User: What surface does this minibinder cover on its target, a proto-oncogene vav-like protein from Tetrapoda, possibly a single domain of it?

Target: MEVWRQCAHWLVAARVLPAGHRASSPGGQVWDLAQALRDGVLLCHLLNALLPRAVPPRDICPRPQMSQFLCLRNIRTFLTACADKFGLPKHRLFGAFDLFDVQDFGKVIETLSTLSWTPIAQSKGFTPFPSEDSVGDDDIYSGLSDLIECRCRIFPSIHGQWFRGQVKHIKVAASEGLFWVTEKKAFKGLV

Starting binder: DDPDSPPGRRLRAILAKLRRIAPEHYAEFRAFVAKFKARGLPARDQIGYLLFFAEERGVPVEQL

Structure prediction before any mutation:
């Protein structure tokens, strides 16, 4: 099972995502997860599920909607509490635009995986991810290529509408002559 | 994209205030805006990102 799918299941187990959420279903796409997390609200709620009052309710904008600033502030609030309350080291924390602009969603998954392995999170009885028996088979970036293709197609002009599914996926295949121009060190580029 | 549109004028006004309030970070704020423009972001989106970066550096966003 791809690590991002394990992440979605972990969020359901923590009751941050509802059971049957699209991101946790077998037919779900990675961009369903990225969209669910994008405004930072669920991430802040996750911390409070793991450690009560980790993020004061006043510090969470519950409905940031189209405000890029309010979404980014929620993400910042989450990242600060990860460091201050859960002891995550800075190099394990994603940058706000790794999530909001999908610049490195694998880094987002790495942060959530690190959070799942903290003593605080494990004391709640949630099984951390990825499972140790699957670590050698799938890496954090497995299954993230479709999300990068969507970002490259609609970036930068439709930033706030990036995840509405308004643009078809672009196949990256040498035989079709299709390619994308976004530089990525952690993702495969043109074939 | 119109620098004389309401969002474009607001973006310039915010940069002018940041030059006064946080001169030690001003070159960095200009570099961010240049990157946003190179990415083709509308001025409204550039404002949101700039406010986020300013708050990270201790600027009270309410003054902008």

Advisor: It covers a largely helical patch where the target's greasy F69, L72, A96, F97 and F100 lie among polar Q68, R73, R76 and D101. The binder meets it mainly with its third helix. All structures and outcomes here are computer predictions from a modelled interface, not measurements.

User: Each round is compared with the best design so far, the reference. What does the binder swap R39L do?

Advisor: The modelled interface deteriorates. R39, on the binder's second helix, forms a salt bridge with the target's D101, and the variant has no reliable placement. Leucine cannot pair with a charge, which may be the cost.

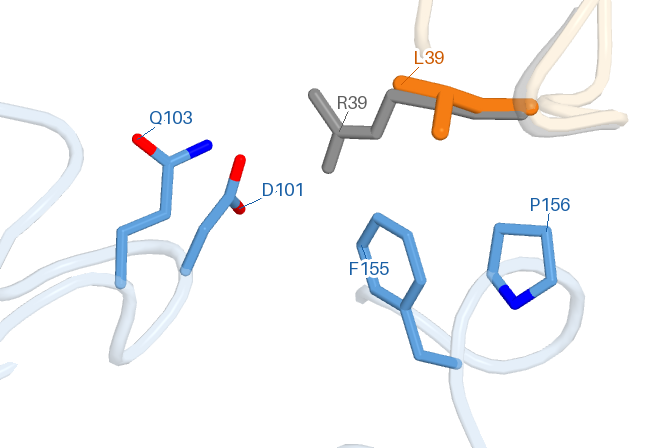
R39L overlaid on the reference pose, with the old side chain gray, the new one orange and target residues D101, Q103, F155 and P156 blue. Throughout, dashed lines are the polar contacts of just the one model drawn; the text follows the consensus of the predictions, so the two can differ.

User: What about Y49M with F52Y, both on the third helix?

Advisor: That design is less likely to bind, by the model. Y49 lies against the target's Q68, L72, F97, F100 and D101, hydrogen bonding to D101, while F52 nestles among L72, R76, A96 and F97. Methionine lacks the hydroxyl, and tyrosine brings one into mostly greasy surroundings. The pose becomes uncertain, and either swap could be responsible.

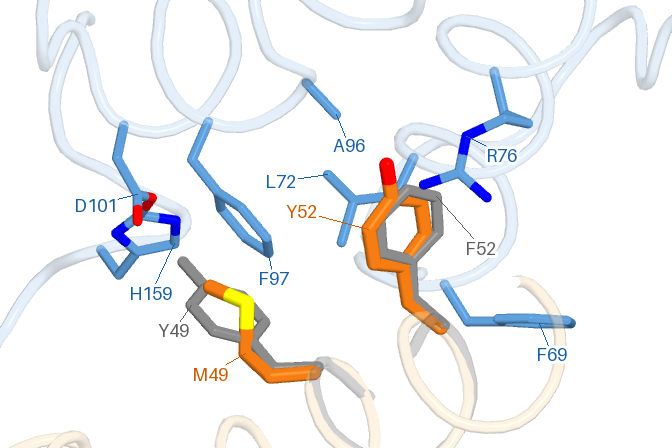
Y49M and F52Y overlaid near target L72, R76, F97 and D101.

User: And F52I alone?

Advisor: The modelled interface deteriorates, with no dependable pose. Isoleucine is hydrophobic too, but short and branched, so it probably cannot span the target's L72, R76, A96 and F97 as the flat ring does.

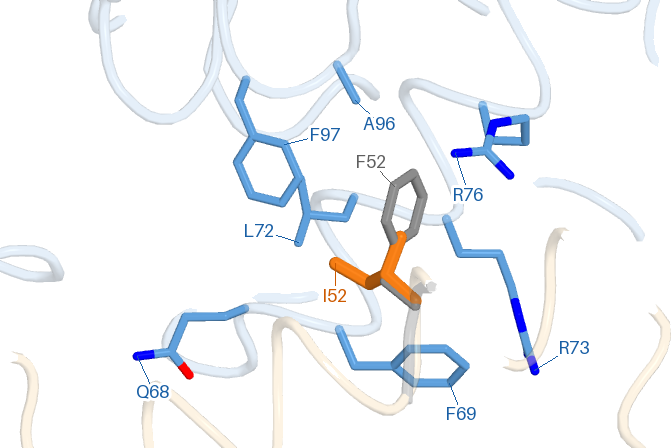
F52I overlaid near target L72, R76, A96 and F97.

User: How does Y49L with E56T fare?

Advisor: Binding is less likely, by the model, which cannot place this variant firmly. Leucine cannot hydrogen bond to the target's D101, and threonine removes an acid that rests against its R76. The two effects cannot be separated.

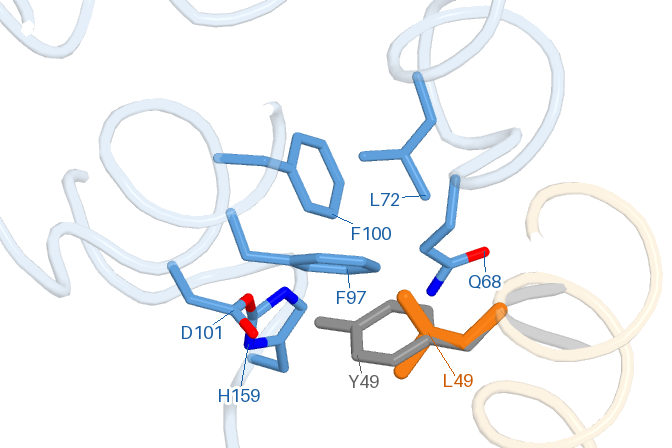
Y49L overlaid near target Q68, F97, F100 and D101.

User: What happens with D45Q and E56I?

Advisor: The modelled interface deteriorates and the pose is unresolved. D45, on the third helix, hydrogen bonds to the target's Q68, and a longer glutamine may fit that spacing poorly. Isoleucine removes the acid beside the target's R76, so the blame could lie with either.

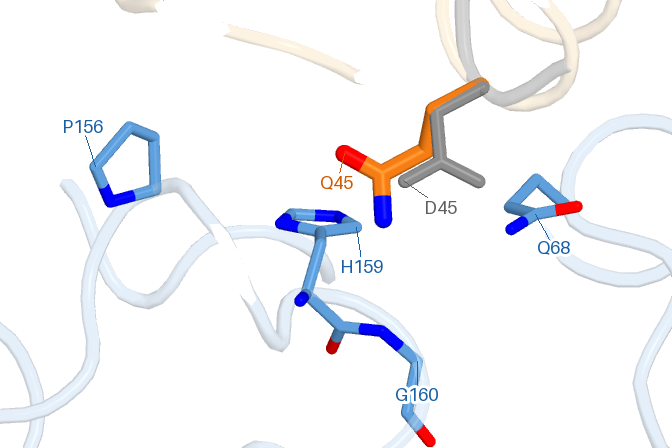
D45Q overlaid near target Q68, P156, H159 and G160.

User: What does F52L do?

Advisor: It leaves the design less likely to bind, by the model. Like isoleucine, leucine yields no settled pose, suggesting that the hollow by the target's L72 and F97 needs the ring's shape as well as its greasiness.

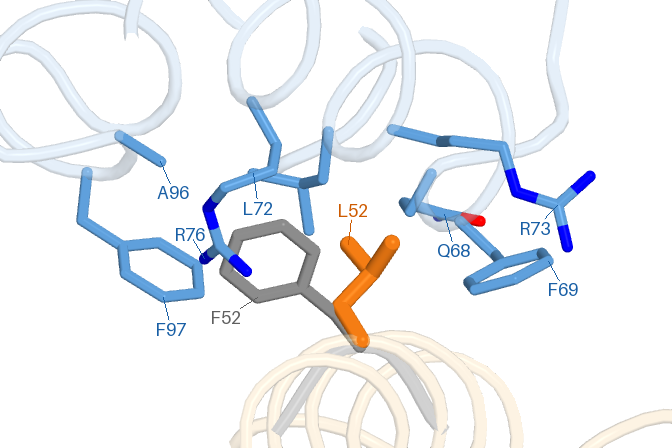
F52L overlaid near target L72, R76, A96 and F97.

User: And Q46R?

Advisor: The modelled interface improves, and this becomes the reference. Neither side chain at this third-helix position keeps a lasting contact with the target. The binder shifts, and its D45 now packs against the target's Q68. The benefit seems indirect, and the contacts do not fully explain it.

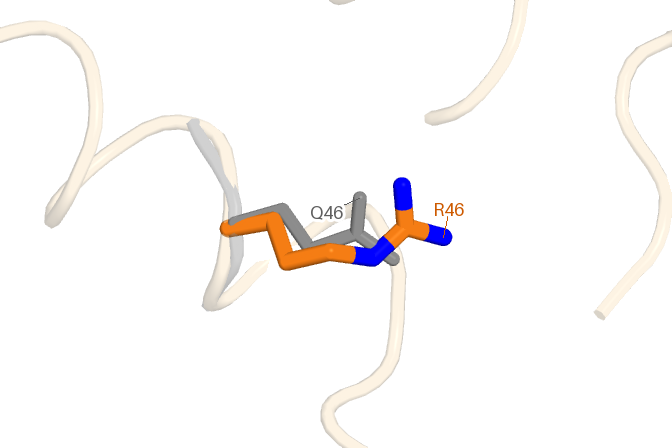
Q46R, with the old binder overlaid on the new pose and no target residue close enough to draw.

User: With R46 in place, what does E55I do?

Advisor: The design is far less likely to bind, by the model. In the reference, E55 on the third helix leans on the target's F69 and forms salt bridges with both R73 and R76. Isoleucine can make neither bridge, which plausibly explains why no clear pose emerges.

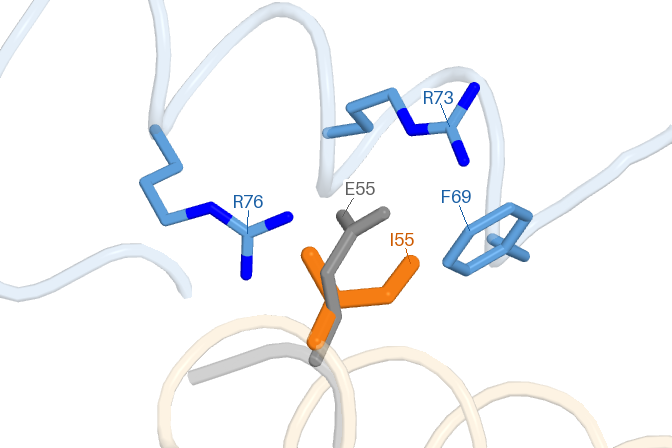
E55I overlaid near target F69, R73 and R76.

User: What about E55F?

Advisor: The modelled interface deteriorates sharply, and the placement is unreliable. A ring could in principle pack against the target's F69 or its arginines, but apparently that cannot replace the negative charge.

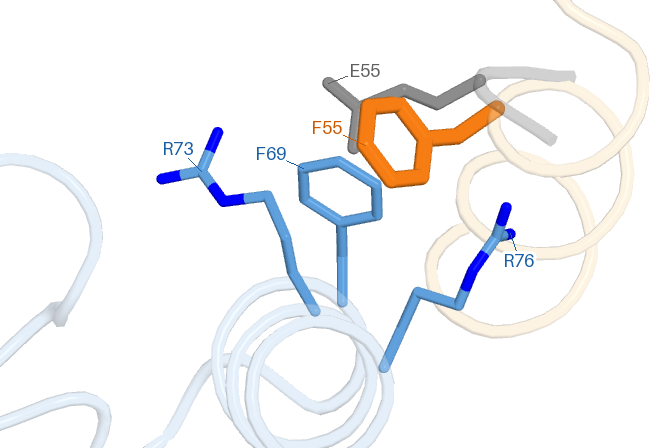
E55F near target F69, R73 and R76.

User: And E55K?

Advisor: By the model, binding becomes much less likely, again without a trustworthy pose. Lysine would face the target's R73 and R76 with a like charge. All three replacements remove the acid, pointing to its salt bridges as the important feature.

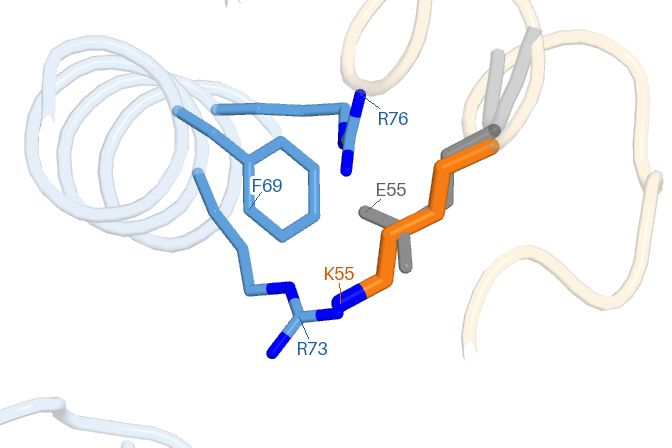
E55K overlaid near target F69, R73 and R76.

User: How does R39Q fare?

Advisor: The modelled interface holds about level, so the reference keeps R39. Here the arginine only grazes the target's Q103, and glutamine makes no persistent contact. The binder shifts, and its D45 stops packing against the target's Q68. Unlike in the starting design, R39 has no bridge to D101 to lose, which may explain the tolerance.

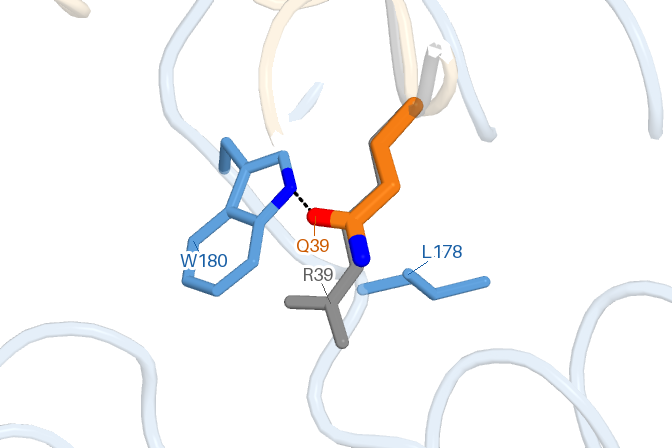
R39Q near target L178 and W180, with the old binder overlaid on the new pose.

User: What comes of F52W?

Advisor: A steep deterioration of the modelled interface. F52 now touches the target's L72, R73, R76, A96 and F97, and its backbone hydrogen bonds to R76. Tryptophan gives no convincing pose, probably because its double ring is too bulky for that space.

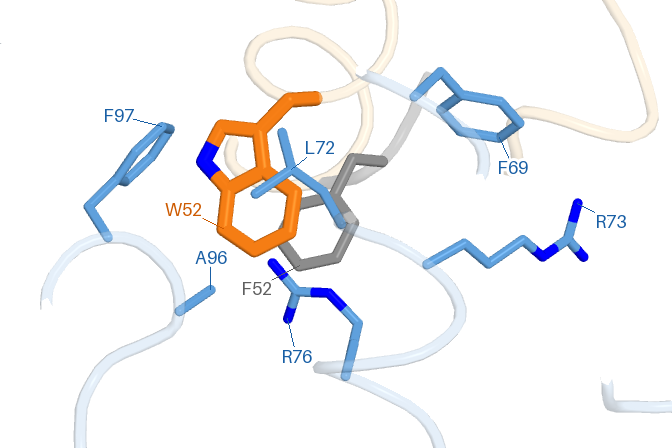
F52W near target L72, R73, R76, A96 and F97.

User: And G48I?

Advisor: That variant is far less likely to bind, by the model, and its position is uncertain. G48 just brushes the target's F69. Having no side chain probably lets the third helix lie close, whereas isoleucine would push it away.

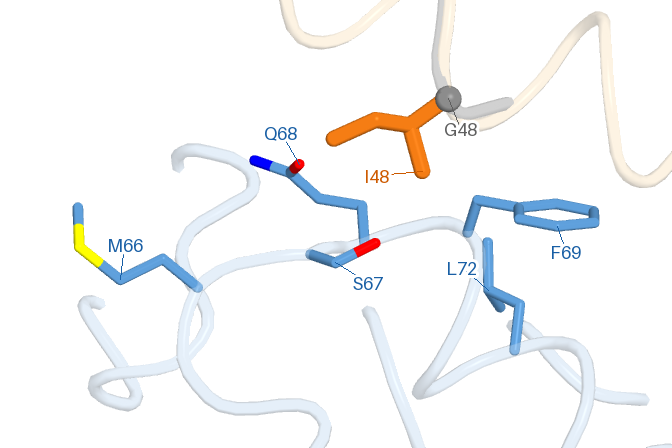
G48I overlaid near target Q68, F69 and L72.

User: What do I21L and E56D do together?

Advisor: The modelled interface improves, and both enter the reference. Position 21, on the first helix, has no stable target contact before or after. The pose shifts, and where E56 merely rested against the target's R76, the shorter D56 forms a salt bridge with it. That is a plausible cause, though L21 may contribute from within the binder.

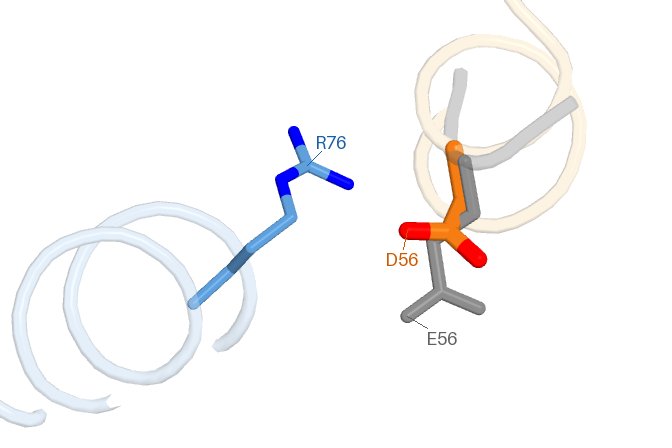
E56D beside target R76.

User: What about Y49R?

Advisor: The design is far more likely to bind, by the model, and becomes the reference. Arginine keeps tyrosine's packing against the target's F97 and F100, loses L72, hydrogen bonds to Q68 and replaces the hydrogen bond to D101 with a salt bridge. Elsewhere, the binder's F36 and L41 gain contact with the target's F155, and the backbone of its A38 hydrogen bonds to S157. These gains seem to outweigh the like charge of the target's nearby R38. Methionine and leucine, tried only in pairs, offered D101 no polar partner.

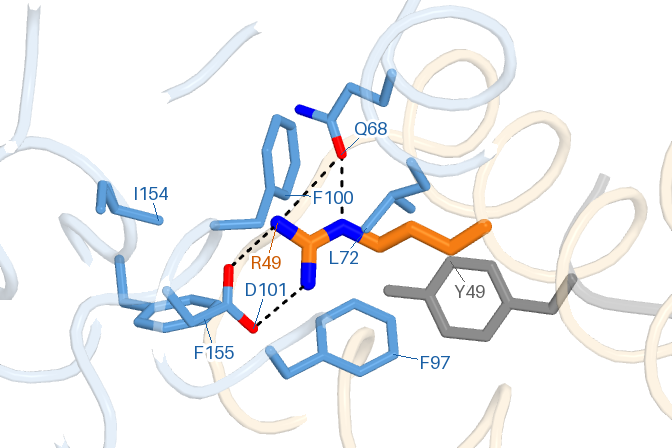
Y49R near target Q68, F97, F100, D101 and F155.

User: Which design is best overall?

Advisor: The one carrying I21L, Q46R, Y49R and E56D. Its modelled interface is confident and greatly improved over the start.

Final binder: DDPDSPPGRRLRAILAKLRRLAPEHYAEFRAFVAKFKARGLPARDRIGRLLFFAEDRGVPVEQL

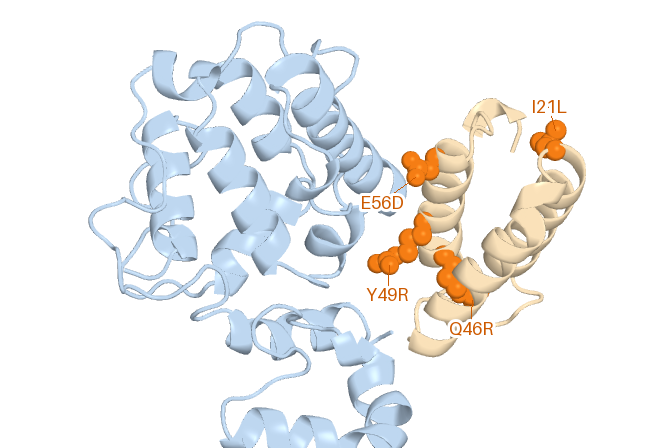
The final complex, with the target pale blue, the binder pale orange and side chains that differ from the start as orange spheres.

User: So what does this target want from a binder?

Advisor: The predictions favor a close-fitting helix with a greasy center and matched charges around it. At binder position 52 they favor phenylalanine, set among the target's L72, A96 and F97. Position 49 suits arginine, which can lie along F97 and F100 and pair with D101. The target's R73 and R76 call for acids: glutamate at 55 and, less certainly, aspartate at 56.

Around that core, the binder's D45 meets Q68, its L51 and V61 cover F69, its F32 and F36 touch F97, and its F36, R39 and L41 reach F155. Arginine at 46 appears to help indirectly.

The predictions argue against bulk at 48, aliphatic or oversized side chains at 52, and hydrophobic or positive residues at 55.